Side-chain replacements in a minibinder against flavodoxin

The target is flavodoxin: MNKPLVAYFSASGTTAKAAAVLAQATKADIYEIVPETPYTPADLDWTDRSSRTTKEKNDPSFRPAIGSKSLDVSPYDTIYLGFPIWWYTAPSIIKTFLESHDFSGKTIVLFATSGGSGLGSTAKDLQPSCPGATIKSGKLLNGRQTVESATKWLNSFK

The starting design is a helical minibinder of 66 residues: MSFIERKFEELKKEKDEKKRLKIFDEILDEILKIKDKRERYRYLRKLAKLSSKIFGSLADYFLKYQ

The site on the target is made mostly of loops and is rich in aromatic rings. Target W46, W87 and Y88 meet hydrophobic side chains from the binder's second, third and fourth helices, while target R49 and K57 pair with acidic residues on the second. Structures and binding outcomes alike are predictions drawn from modelled interfaces, not measurements. Each trial makes replacements in the binder, starting from the incumbent, the best design so far.

1. F62W, compared with the incumbent, is predicted to reduce affinity sharply. Binder F62, on the fourth helix, rests against target W46 and T47. Tryptophan keeps the aromatic character and adds bulk, but the variant has no reliable docked position, so there are no new contacts to explain the loss. The starting design remains the incumbent.

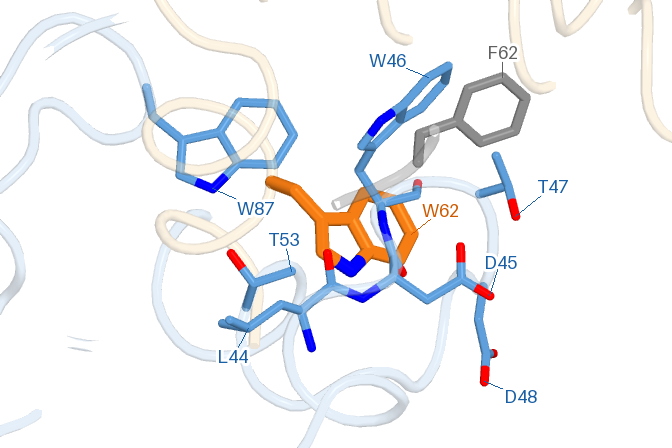
F62W overlaid on the earlier pose near target W46 and T47, with the old side chain gray, the new one orange and target residues blue. Throughout, dashed lines are the polar contacts of just the one model drawn; some don't hold up in repeat predictions, and the text doesn't count them.

2. Versus the incumbent, S57T, L58D and Y61Q together bind far worse in the model. On the fourth helix, S57 hydrogen-bonds to the backbone of target I85 and T113, L58 nestles against target L44, W86 and W87, and Y61 leans on target L44. No dependable pose emerges. A charge among those hydrophobic groups is a plausible cost, though the three replacements cannot be separated, and all are dropped.

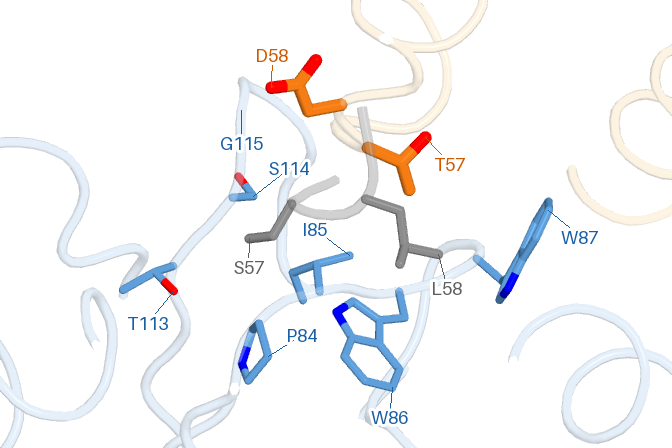
L58D and S57T overlaid on the earlier pose, beside target I85, W86, W87 and T113.

3. For I54M, predicted binding worsens greatly. I54, on the third helix, lies against target W87 and Y88 and forms backbone hydrogen bonds with both. Methionine is also hydrophobic, but it is unbranched and more flexible, and the model cannot place the variant with confidence. Isoleucine's compact shape may help hold the backbone pairing in place, and it stays.

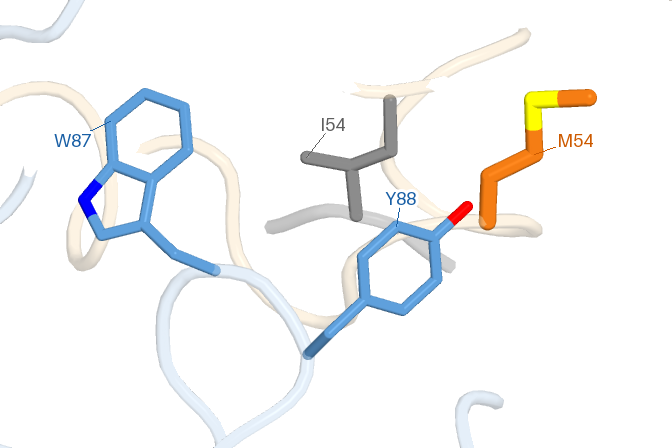
I54M overlaid on the earlier pose, next to target W87 and Y88.

4. L32R, I54V and L58A are together predicted to reduce affinity severely. L32, on the second helix, touches target R49, so arginine there would bring like charges together. The other replacements trim side chains that contact target W87 and its neighbors. The docking is uncertain, and repulsion, lost packing or both could be responsible. None is kept.

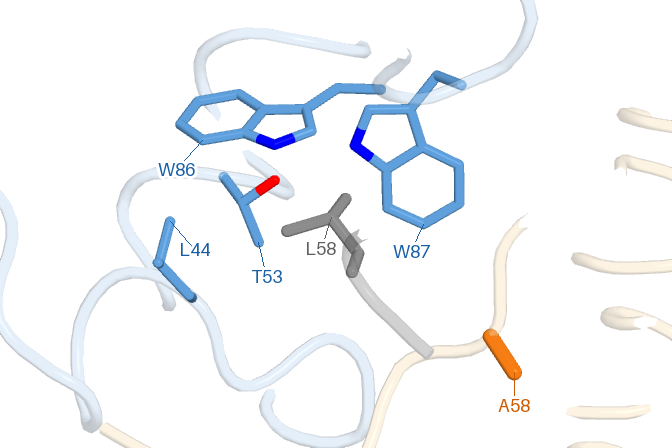
L58A overlaid on the earlier pose, among target L44, T53, W86 and W87.

5. Versus the incumbent, Y65F is expected to bind about equally well. Y65, near the binder's C terminus, rests on target P41, whereas the phenylalanine only grazes target T47. Losing both the hydroxyl and the proline contact makes little difference, which suggests that this position is peripheral. With no gain, the incumbent stands.

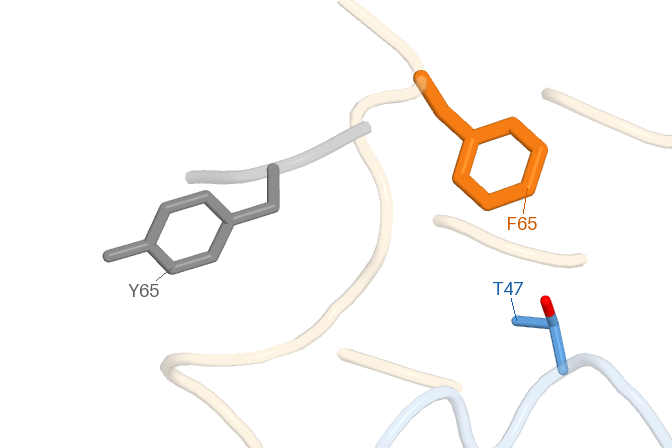
Y65F near target T47, with the old binder overlaid on the new pose.

6. With D25N, A48K and L58F, modelled binding falls steeply. D25, on the second helix, forms salt bridges with target R49 and K57, which neutral asparagine cannot do. A48, on the third, sits against target W46, where lysine would need much more room, and phenylalanine enlarges the side chain facing target W86 and W87. No trustworthy pose shows which matters most, and the set is discarded.

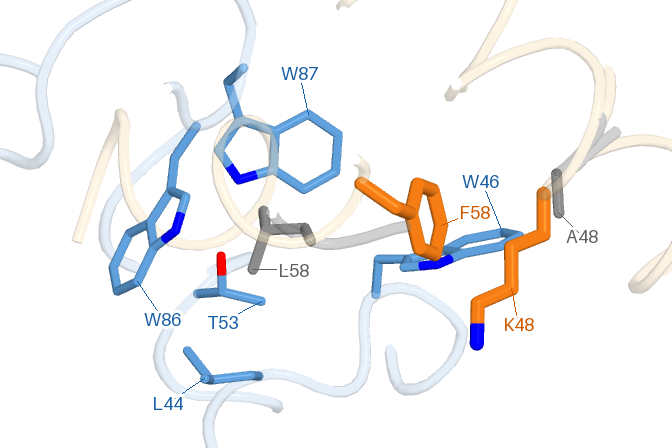
L58F and A48K overlaid on the earlier pose, around target L44, W46, W86 and W87.

7. R20D is predicted to leave affinity roughly unchanged. R20, on the second helix, touches target Y88 and hydrogen-bonds to it, and aspartate does both despite its shorter reach and opposite charge. Elsewhere, binder S52 meets target G115, while S57 loses its bonds to target I85 and T113, and Y65 leaves target P41. The sign of the charge seems unimportant beside this neutral ring. The incumbent keeps R20.

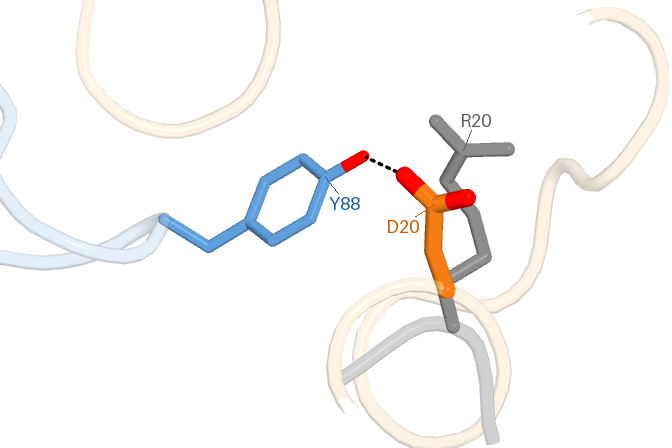
R20D beside target Y88.

8. Versus the incumbent, L58P binds much more weakly in the prediction. Leucine fills the space between target L44, W86 and W87. Proline is shorter, has no amide hydrogen and restricts the backbone, so it may alter both that packing and the beginning of the fourth helix. The variant's placement is too uncertain to confirm either effect, and leucine remains.

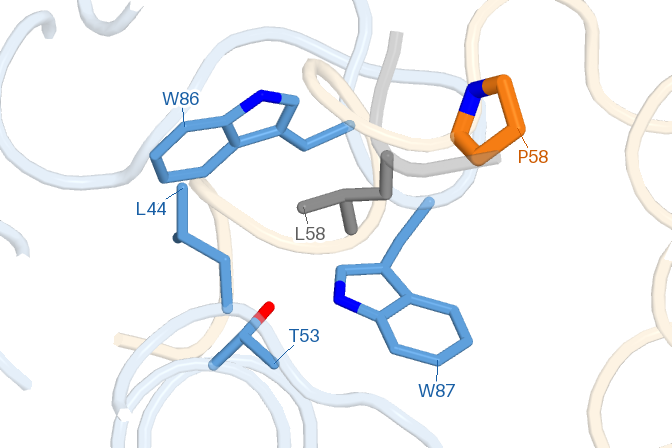
L58P overlaid on the earlier pose, facing target L44, T53, W86 and W87.

9. For L28H, I54V and F55L together, computed binding worsens markedly. L28, on the second helix, contacts target W46 and R49, and histidine makes that spot more polar. On the third helix, I54 and F55 cover target W46, W87 and Y88 between them, and both become smaller. The model finds no convincing complex, so no single cause can be assigned. The incumbent is unchanged.

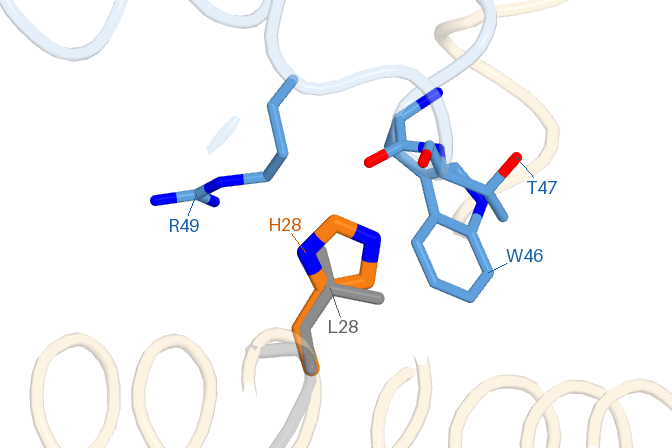
L28H overlaid on the earlier pose, near target W46, T47 and R49.

10. F55P is predicted to reduce affinity by a wide margin. F55 lies against both target W46 and W87, right beside the backbone pairing made by binder I54. Proline probably cannot reach as far across the tryptophans and may distort the end of the third helix, although no firm pose is available to check this. It is not adopted.

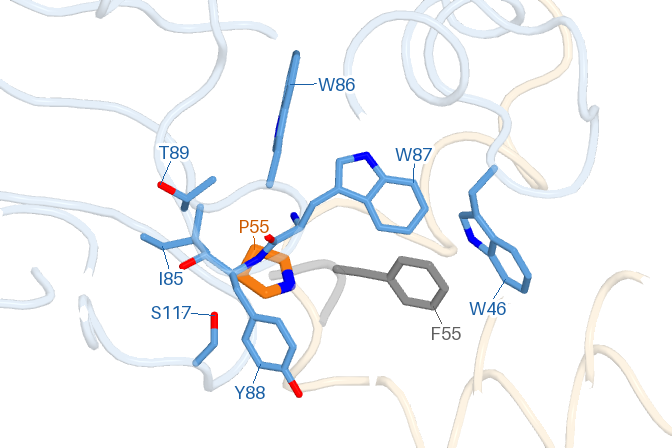
F55P overlaid on the earlier pose, among target W46, W86, W87 and Y88.

11. Versus the incumbent, L28F is expected to bind far worse. Leucine fits against target W46 and R49. An aromatic ring can in principle interact well with either, yet the variant does not dock reliably. A rigid, wider side chain may simply fit this space poorly, so L28 stays.

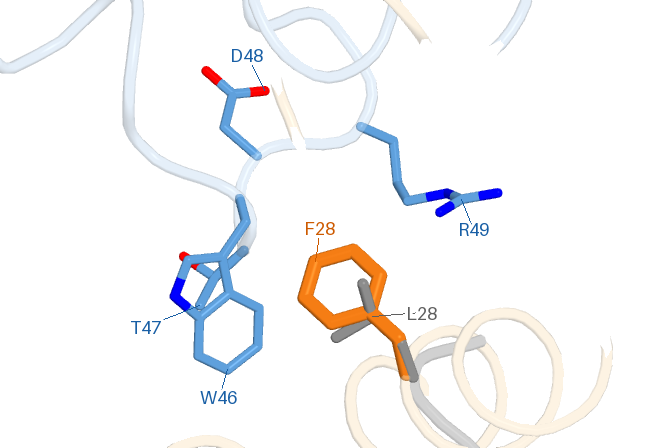
L28F overlaid on the earlier pose, beside target W46, T47 and R49.

12. With F55M, L58P and F62W, predicted binding drops heavily. There is a pose to inspect, and it shows a shifted interface. M55 leaves the target W46 contact that F55 made, instead packing and pairing its backbone with target W87 and Y88. P58 keeps leucine's partners and adds target T53, while W62 adds target D45. Binder K53 and G56 gain backbone bonds, but I54 loses its hold on target W87, and E17 its bond to target S121. The new contacts apparently do not make up for the original arrangement, and the combination is set aside.

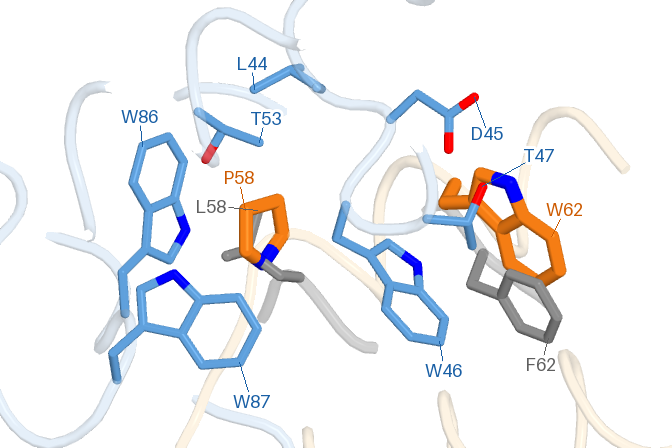
L58P and F62W with target L44, D45, W46, T47, W86 and W87.

13. D25V is predicted to reduce affinity drastically. It removes the carboxylate that pairs with target R49 and K57, and leaves no credible pose. Asparagine at this position was part of a similarly poor variant in trial 6, so the negative charge is likely what matters, though valine is also less suited to a helix. D25 is retained.

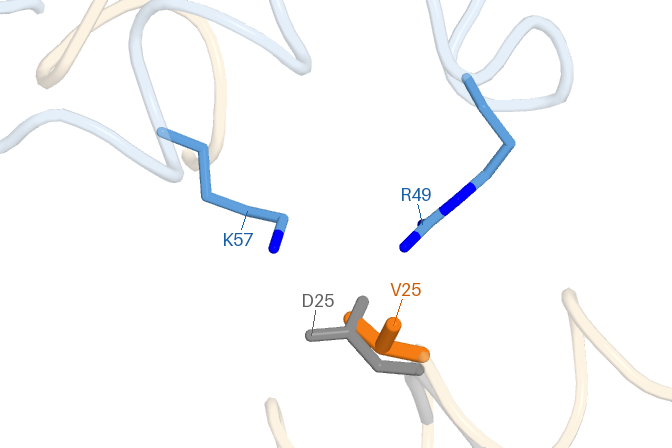
D25V overlaid on the earlier pose, facing target R49 and K57.

14. Versus the incumbent, F55M binds better in the model. Methionine contacts target W46 and W87, as phenylalanine did. Nearby, binder S57 gains a hydrogen bond to target W86 and loses the one to target T113, and the L58 backbone bonds to target W46. Binder L47 parts from target W46, and Y61 from target L44. A flexible, sulfur-containing chain may settle more easily between the rings and let its neighbors adjust. Since F55M was also in trial 12, the loss there evidently depended on the accompanying replacements. This variant becomes the incumbent.

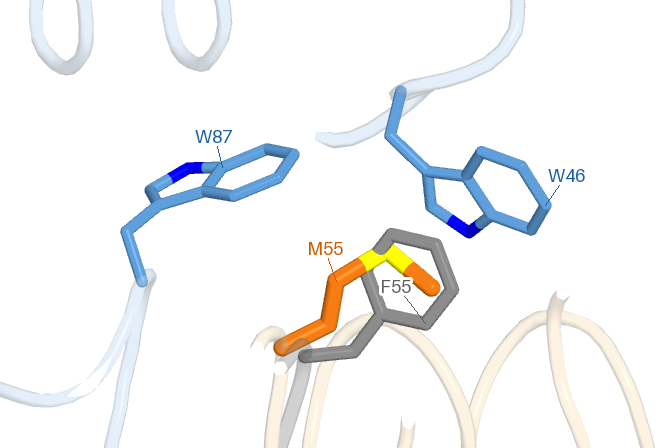
F55M against target W46 and W87.

15. For F62L, made on the new incumbent, predicted binding worsens sharply. Leucine stays hydrophobic but gives up the flat ring that lay on target W46 and T47, and the docking becomes unreliable. Aromatic surface may be needed here, although trial 1 shows that a ring is not sufficient. F62 stays.

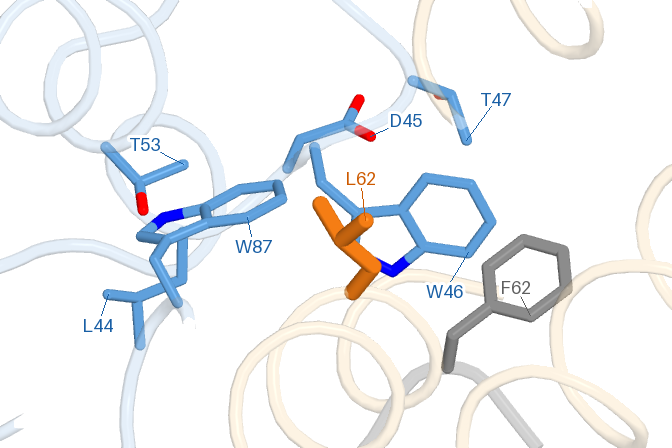
F62L overlaid on the earlier pose, near target D45, W46 and T47.

16. M55I, L58P and F62W are together predicted to weaken binding greatly. I55 contacts target W87 and Y88 but not W46, and takes over the backbone pairing with Y88. P58 adds target T53 but lacks leucine's backbone bond to target W46, and W62 again reaches target D45. I54 loses its packing on target W87 and its backbone-to-backbone pairing. The shift resembles trial 12, pointing to the shared L58P and F62W, with proline suspect because it also fared badly alone. The incumbent holds.

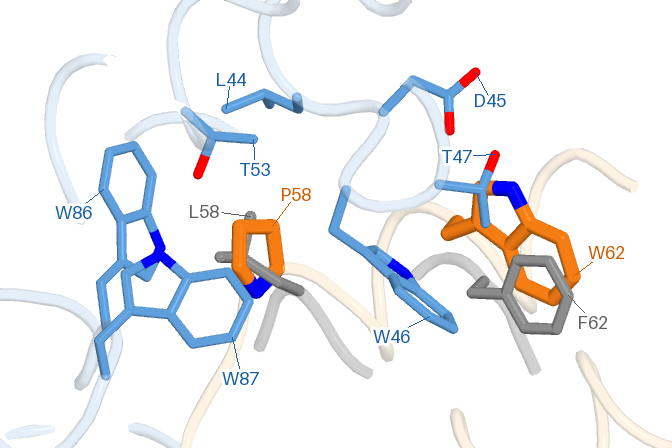
L58P and F62W amid target L44, W46, T47, T53, W86 and W87.

17. Versus the incumbent, D29E, K53R and L58K are computed to bind far worse. D29 forms a salt bridge with target R49, and K53 touches target S117; both replacements preserve the charge. L58K instead puts a charge where leucine meets target L44, W86 and W87. That is the likeliest culprit, but it is not isolated and the pose is unresolved. None is carried forward.

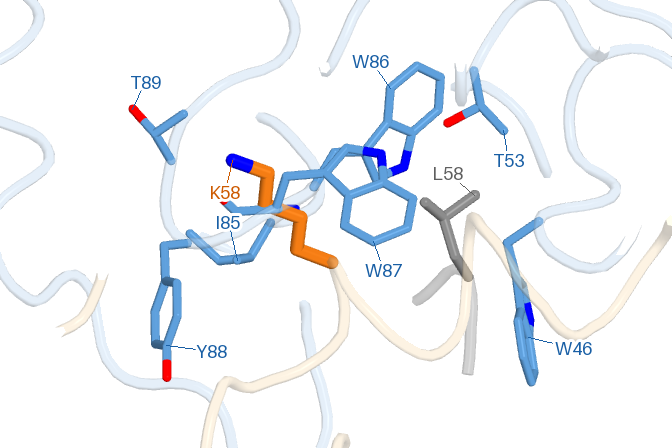
L58K overlaid on the earlier pose, near target W46, W86 and W87.

18. With F3Y, F62W and Y65Q, predicted binding improves. Position 3, on the first helix, and position 65 have no stable contact with the target before or after. W62 lies on target W46 and T47, as F62 did. Its broader ring may cover them better, but the contacts do not explain the gain, and no one replacement can be credited. F62W alone was very unfavorable in trial 1, so its effect seems to depend on the surrounding sequence. All three are kept.

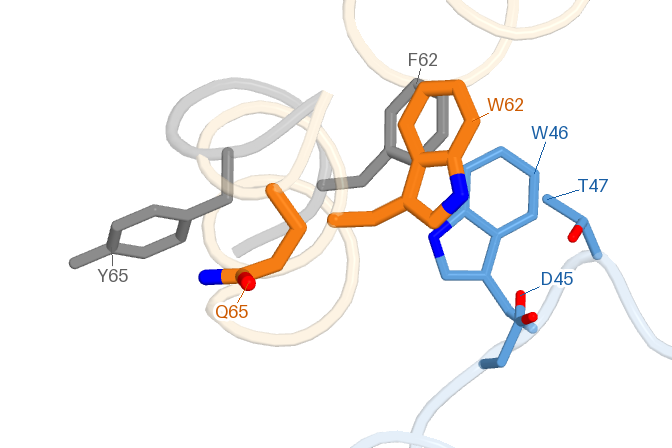
F62W and Y65Q with target D45, W46 and T47.

The best design overall carries F3Y, F55M, F62W and Y65Q. It has a confidently modelled interface and is predicted to bind far better than the starting design.

Its sequence is: MSYIERKFEELKKEKDEKKRLKIFDEILDEILKIKDKRERYRYLRKLAKLSSKIMGSLADYWLKQQ

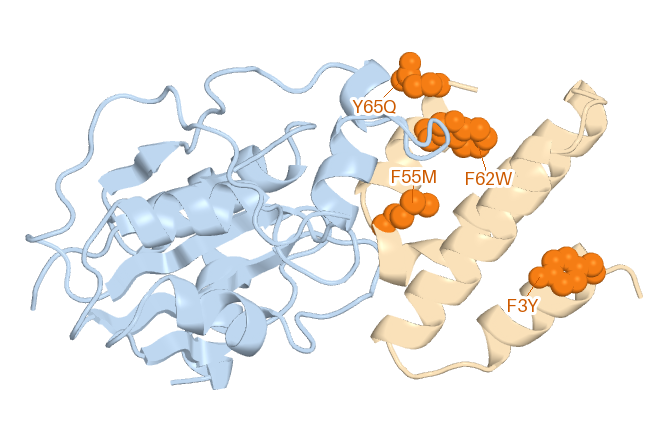
The whole final complex, with the target pale blue, the binder pale orange and the side chains that differ from the start as orange spheres.

For this target, the predictions favor closely fitted hydrophobic side chains around its aromatic loops. Binder I54 should lie on target W87 and Y88 with its backbone paired to both. Methionine is preferred to phenylalanine at binder position 55, against target W46 and W87, and leucine suits position 58, against target L44, W86 and W87. Leucine also outperforms phenylalanine at position 28. Position 62 appears to want an aromatic ring over target W46 and T47, with tryptophan succeeding only alongside M55, Y3 and Q65.

The predictions also favor an acidic residue at binder position 25, facing target R49 and K57. D29 and the contacts from F24 persist, but are never tested alone. Positions 20 and 65 tolerate the changes tried. The things to avoid are proline at 55 or 58, methionine at 54, leucine at 62, loss of the charge at 25 and, on the weaker evidence of combined replacements, a charge or a change of size at 58.